Target, a bacterial PELOTA RNA-binding domain-containing protein: MDEHGVTDVNLIKPGIGEATRVLLRRKPELLILRDASEARVAHLVALAREKGVSVEIDVSLPYYATALIRSVRNA

Starting binder, a nanobody: QVQLVESGGGLVQAGGSLRLSCAASGSVSSILLMGWYRQAPGKERELVAAILIEDGSTYYADSVKGRFTISRDNAKNTVYLQMNSLKPEDTAVYYCAAIDEVTEHLYWGQGTQVTVSS

Here is the predicted structure of the unmutated complex.
């Protein structure tokens, strides 16, 4: 069983592209957005709502979006 | 640097079908996602359906699930929205959109009107 420390890079998925992939393919624990009204993230808001993913707003986020997942592998 | 051209809108009776097309041209190699939004008079633009270009994963708004299908033709960089069992509340301008992964820019088409009469 891999250590959870080995998966730290997989716990944070910054950028619209990675957040989109994560929301379409699996269920992240949290979606963080700089501005939820921004048109370029509207699909992420919709996907998070569909999958029951929590959304937080952080106006200081250096990305338009970041998805946080607990672990890539939880075996 | 991405141009999107929609077609296929029109007037249709409730219960009818329409197929929208959106052709992407220009610098299309880094498009991550293509999708359809709609905007009815007096309402905000809402996401209707989207498809991830790399593997075809899809999203549908609850209001259209089971009635609308998004698909793509990689050879032509075209996405389609098949709209079945149309209702008057589907009346809106439908916009194609694309997200470029590298720049994170969102591109819009000019929109195509869909009107569903009862």

The site comprised target helix residues I16, G17, T20, R21, L24, A42, H43, A46 and L47, with G15, A39, R40 and Y64 in loops. Residues are numbered sequentially along each chain, not by an antibody scheme, and all mutations were in the binder. Every structure and every gain, loss or neutral effect was computed, not measured. The starting nanobody was the first lead.

Trial 1 combined E54R in CDR2 with E104M in CDR3, which in the model left the binder far worse at binding. No reliable pose emerged. E54 had formed salt bridges with target R21 and R25, which arginine would probably repel. E104 had hydrogen-bonded to the target I16 backbone, which a methionine side chain cannot do.

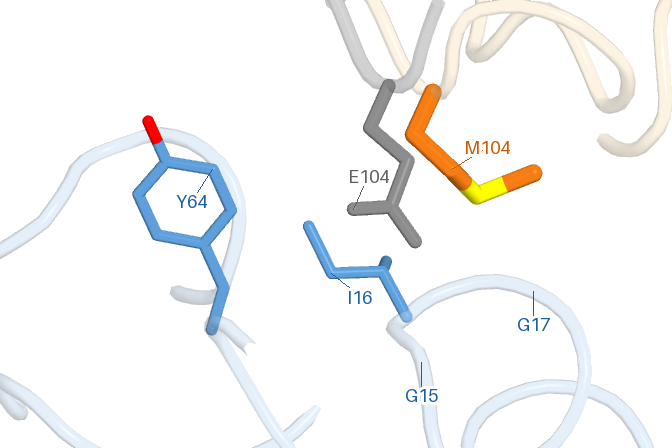
E104M beside target G15, I16, G17 and Y64, with the old side chain gray, the new one orange and target residues blue. Dashes in these pictures mark polar contacts in a single prediction; the description keeps to bonds found in a majority of the models.

In trial 2, the L32Q, L33H, L52S and H105Y variant had a far looser predicted grip and could not be placed with confidence. The three leucines, in CDR1 and CDR2, had together covered target G17, T20, R21, L24 and H43, so polar replacements plausibly removed much of the hydrophobic contact.

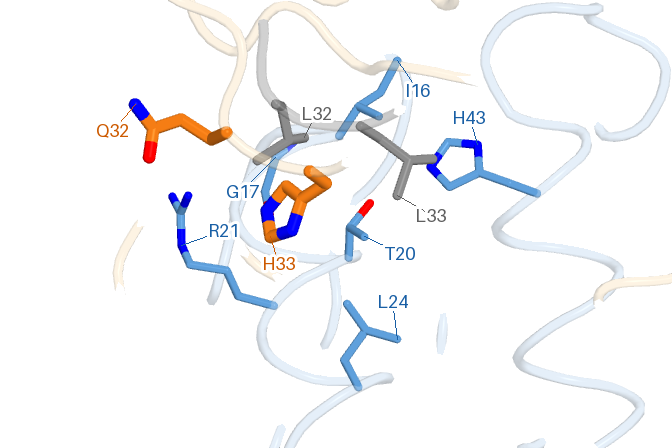
L33H and L32Q with target I16, G17, T20, R21, L24 and H43.

For trial 3, S57T in CDR2 with L106Q in CDR3, the modelled interface was better, and both mutations were carried forward. T57 only brushed target L24 and R25, and Q106 sat more loosely against A39 and R40 than leucine had. Binder Y59 gained a hydrogen bond to target E50, and binder E101 no longer lay near the like-charged E18, but the mutated residues' own contacts did not explain the gain.

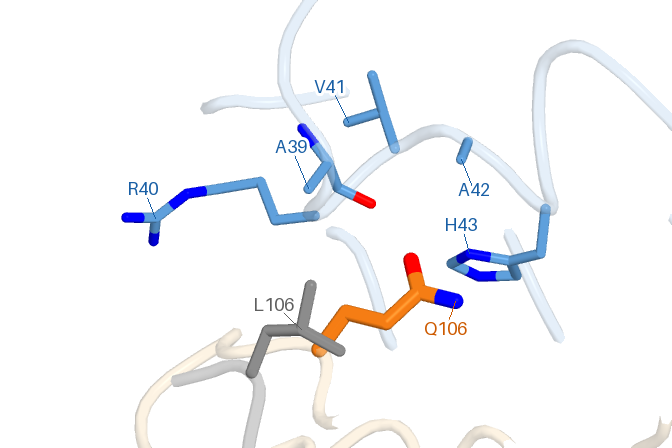
L106Q with target A39, R40, A42 and H43.

In trial 4, adding Y59M and Q106I was predicted to tighten binding, and this variant became the current lead. M59 in CDR2 gave up tyrosine's contacts with target L24 and E50 and lay against H43 and L47. I106 restored packing on target A39 and R40, while binder framework Y37 gained a hydrogen bond to the A39 backbone. These gains apparently outweighed lost CDR1 contacts with T20 and R21.

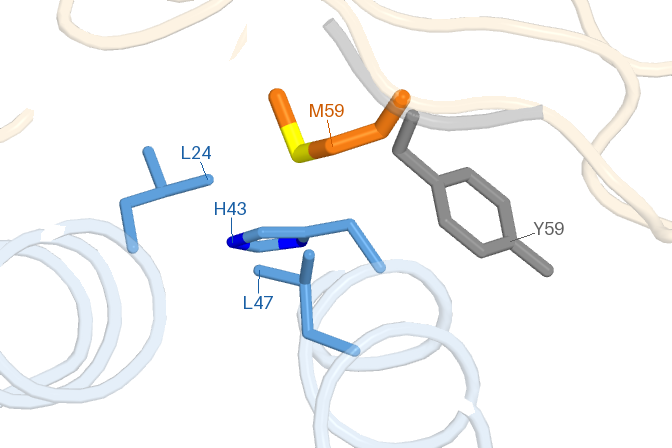
Y59M with target L24, H43 and L47, the old binder overlaid on the new pose.

Trial 5 tested T57A and E101D, with predicted binding about equal to that of the current lead, which was retained. A57 still reached target L24. The shorter D101 kept the salt bridge to R21, losing contact with G17 but also the proximity to acidic E18.

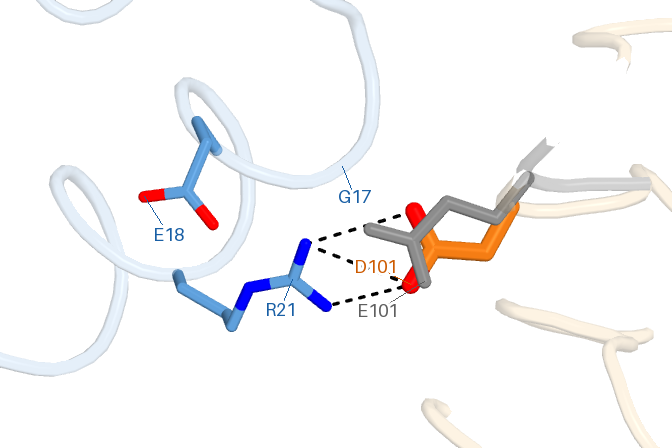
E101D with target G17, E18 and R21.

In trial 6, L32F, L33F, D55N and E104D appeared to leave the modelled binder worse at binding. The phenylalanines and D104 preserved their predecessors' contacts and added some, whereas neutral N55 lost the salt bridge to target R25. That loss or the aromatic bulk may have mattered, but neither was isolated.

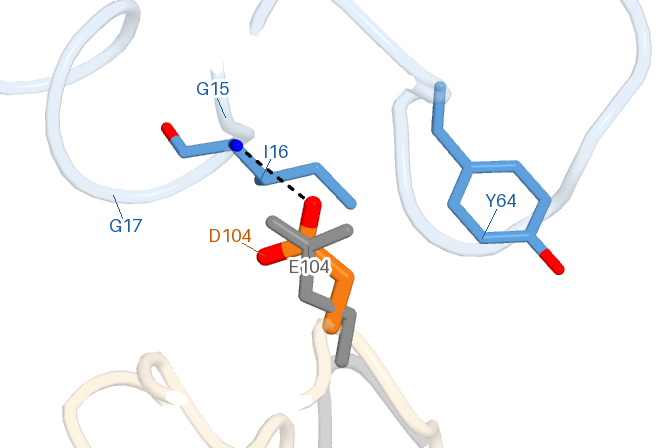
E104D with target G15, I16, G17 and Y64.

The trial 7 variant, L52I, D55P, T57I and E101D, had a tighter predicted grip and became the current lead. I52 contacted target T20 as well as L24, I57 lay against L24, and binder L32 regained T20. D101 kept its bridge to R21. The salt bridges from binder positions 54 and 55 all disappeared, suggesting that nonpolar packing around L24 could stand in for them.

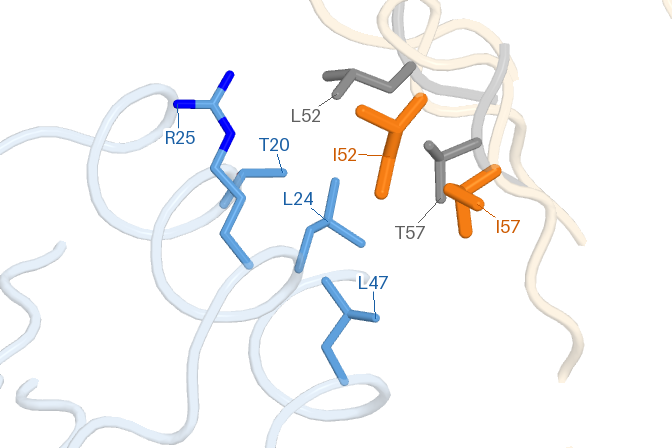
L52I and T57I with target T20, L24, R25 and L47.

For trial 8, M59V with H105Y, the computed interface was about as good as that of the current lead, which stayed. V59 kept target L47 but no longer reached H43 or A46; a salt bridge from binder K65 to target E50 may have compensated. Position 105 only grazed R40 with either side chain.

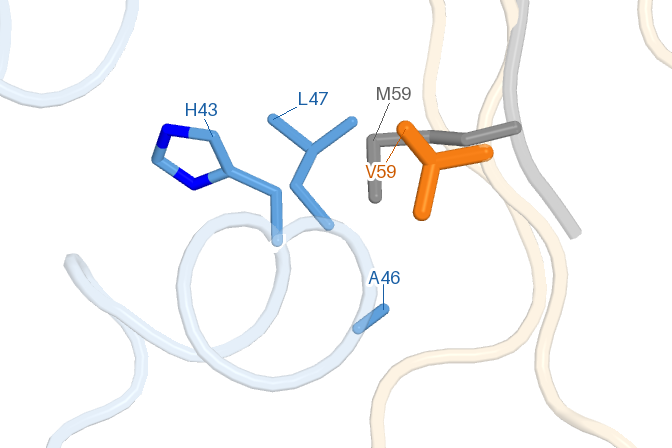
M59V with target H43, A46 and L47.

In trial 9, introducing L32Q, E54S, D101T and I106P was predicted to weaken binding greatly, and no dependable pose was found. E54 had been peripheral, but the other mutations replaced the leucine on target I16, G17 and T20, the acid paired with R21, and the isoleucine on A39 and R40. Proline may also have distorted CDR3.

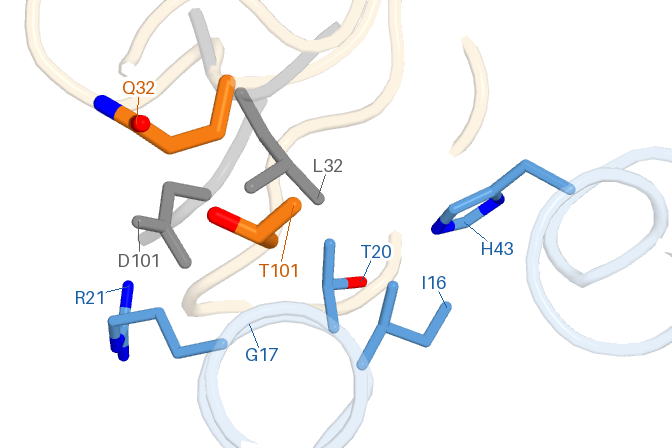
L32Q and D101T with target I16, G17, T20, R21 and H43.

Trial 10 combined L33I, I52L, I57P and M59Y, and was predicted to bind worse than the current lead. Positions 33, 52 and 57 kept their partners, but Y59 lacked methionine's contact with target A46, and binder L32 lost T20. These small losses suggested a poorer fit without identifying a cause.

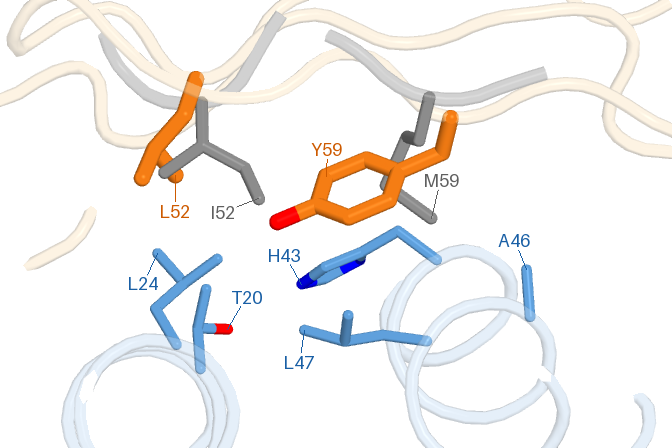
M59Y and I52L with target T20, L24, H43, A46 and L47.

In trial 11, L32P and I52V left the binder far worse at binding in the model. V52 still contacted target T20 and L24, but P32 abandoned I16, G17 and T20 and only skimmed R21. The lost CDR1 packing was the likelier cause.

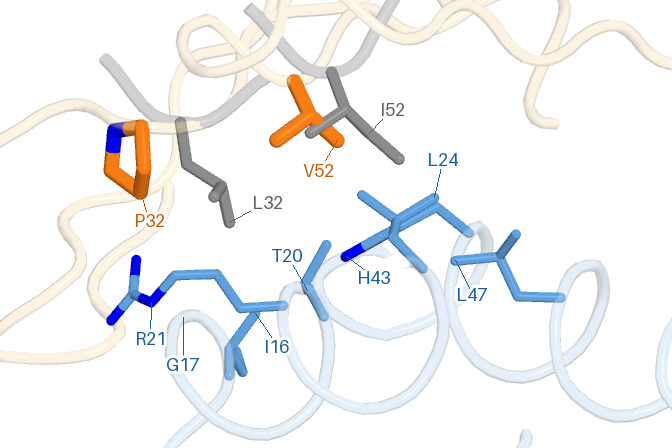
I52V and L32P with target I16, G17, T20, R21 and L24.

In trial 12, the E104N and I106F variant had a far looser computed grip, with no trustworthy pose. E104 had contacted target I16 and Y64, hydrogen-bonding to the I16 backbone and, through its own backbone, to R40. Neutral asparagine may have served less well there, or phenylalanine may have crowded A39 and R40.

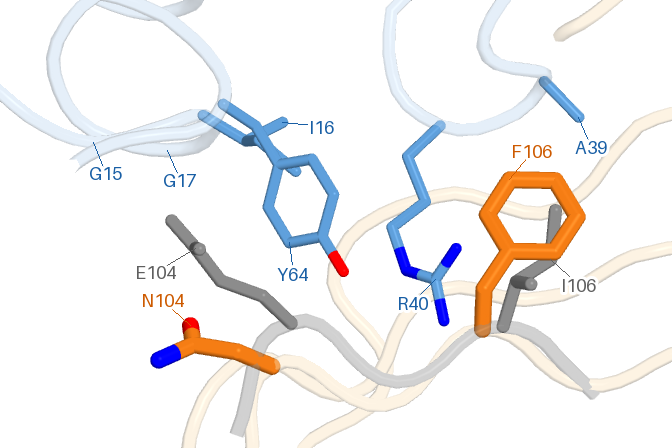
E104N and I106F with target G15, I16, G17, A39, R40 and Y64, the variant overlaid on the earlier pose.

For trial 13, I57S with I106L, the predicted interface roughly equalled that of the current lead, and neither mutation was kept. S57 still met target L24, and L106 still met A39 and R40. Position 57 thus seemed permissive, and position 106 accepted either aliphatic isomer.

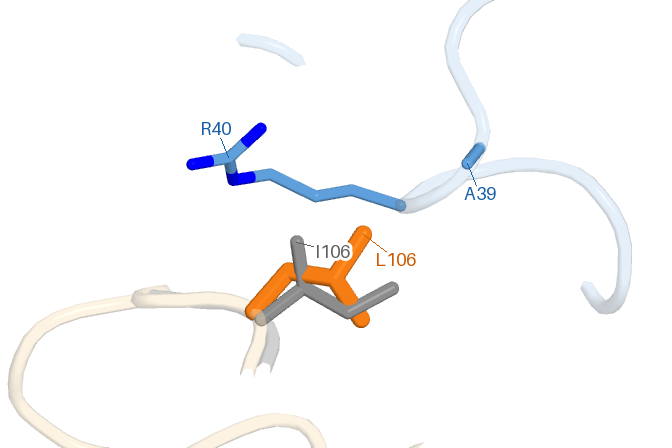
I106L with target A39 and R40.

In trial 14, adding L32H, L33F, I52F and I57G was expected to weaken binding. H32 and G57 made no lasting target contact. F33 stayed on target H43, F52 extended to it, and binder P55 settled against R21, L24 and R25, but these contacts apparently did not make up the loss.

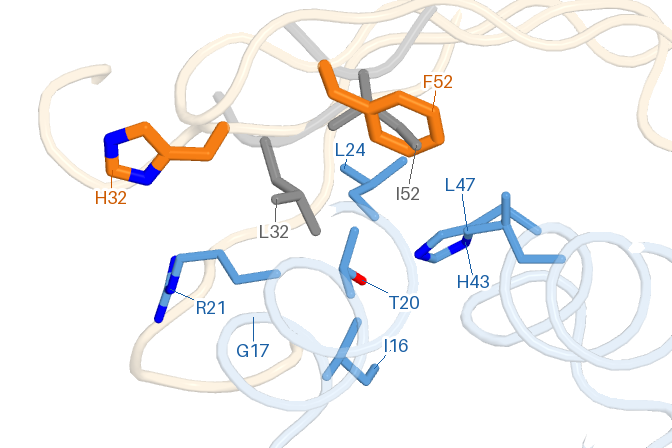
I52F and L32H with target I16, G17, T20, R21, L24 and H43.

Trial 15 paired I99K with I106L and was predicted to bind far worse than the current lead. CDR3 residue I99 had rested against target R40, whereas K99 contacted I16, and binder E104 lost Y64. Because I106L had been tolerated in trial 13, the likely cause was lysine, which brought a positive charge near the target's arginine.

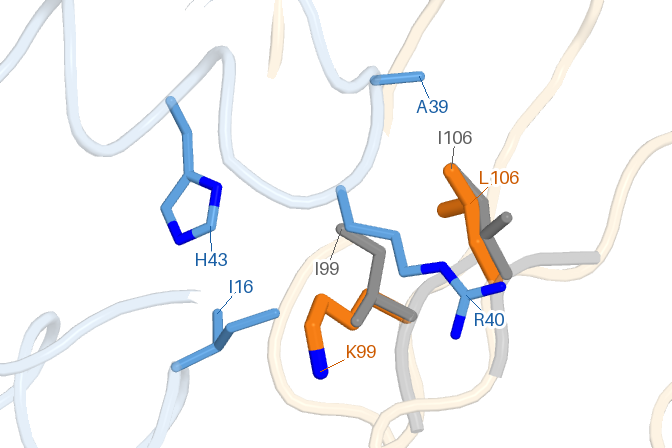
I99K and I106L with target I16, A39, R40 and H43.

In trial 16, L32Y, L33I, I52V and M59S appeared to make the modelled binder far worse at binding. Y32 shifted off target I16 and G17 toward R21, V52 lost T20, and S59 lost H43 and L47. Only I33 kept its contact unchanged, so packing had thinned on both helices.

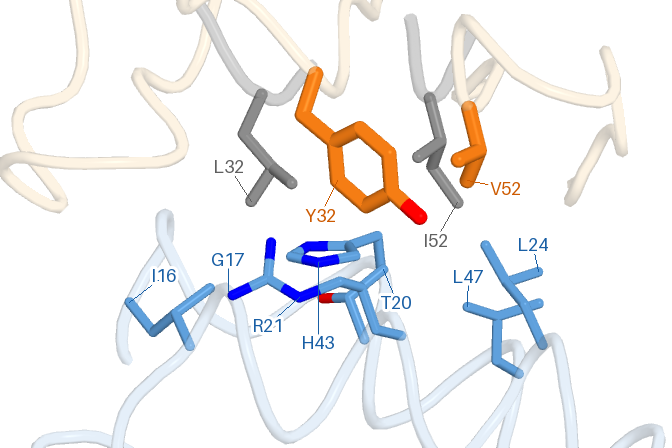
L32Y and I52V with target I16, G17, T20, R21, L24, H43 and L47.

The trial 17 variant, L33I, P55M, D101Y and I106V, had a far looser predicted grip. Y101 could not form the salt bridge to target R21, the smaller V106 lost A39, and binder L32 lost G17. I33 stayed on H43, M55 met L24, and binder E54 again bridged R21 and R25, but this evidently did not compensate.

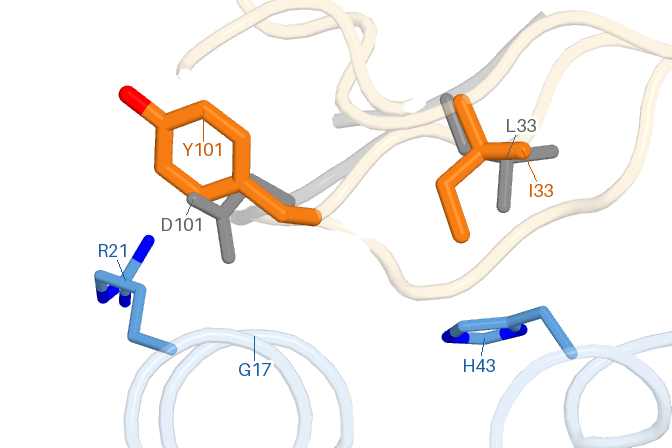
D101Y and L33I with target G17, R21 and H43.

For trial 18, I99M with D101E, the computed interface was worse than that of the current lead. E101 kept the bridge to target R21, and M99 touched I16 as well as R40, but binder I106 lost A39. Since the two acids had seemed interchangeable in trial 5, the longer methionine was the more probable cause.

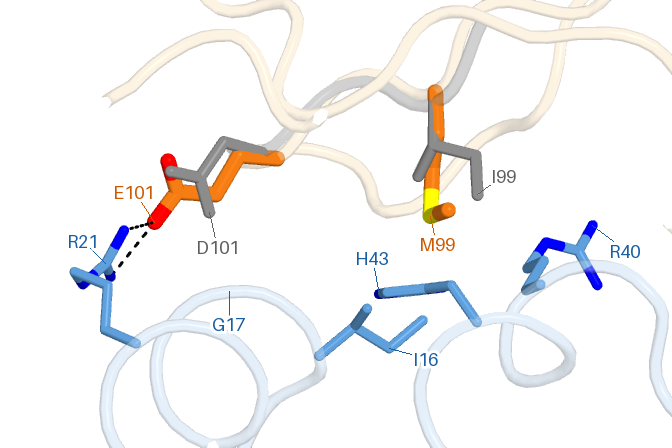
I99M and D101E with target I16, G17, R21, R40 and H43.

The best design was that of trial 7, carrying L52I, D55P, S57I, Y59M, E101D and L106I relative to the start. It had a confidently modelled interface and was predicted to bind far better than the starting nanobody.

Final binder: QVQLVESGGGLVQAGGSLRLSCAASGSVSSILLMGWYRQAPGKERELVAAIIIEPGITMYADSVKGRFTISRDNAKNTVYLQMNSLKPEDTAVYYCAAIDDVTEHIYWGQGTQVTVSS

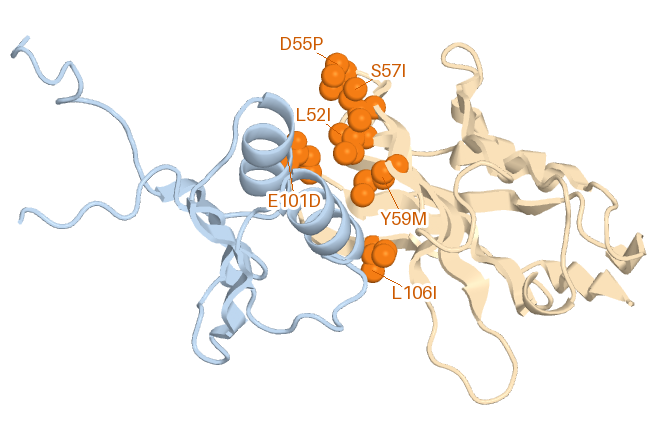
The final complex, with the target pale blue, the binder pale orange and side chains differing from the start as orange spheres.

Overall, the predictions favored aliphatic packing flanked by two acidic side chains, although mutations were always tested in groups. On the binder, they favored leucine at 32 against target I16, G17 and T20, leucine at 33 against H43, isoleucine at 52 against T20 and L24, and isoleucine at 99 against R40. Isoleucine or leucine suited position 106 against A39 and R40, and methionine or valine suited 59 against target L47. Aspartate or glutamate at 101 paired with target R21, while glutamate at 104 hydrogen-bonded to the I16 backbone. Binder framework residues Y37, L47 and W108 completed the contact with target A39, A42 and H43.

Positions 57 and 105 tolerated some variation, and the CDR2 salt bridges appeared dispensable. The predictions argued against variants with polar, aromatic or proline residues at 32, neutral residues at 101 or 104, or added positive charge near the target's arginines.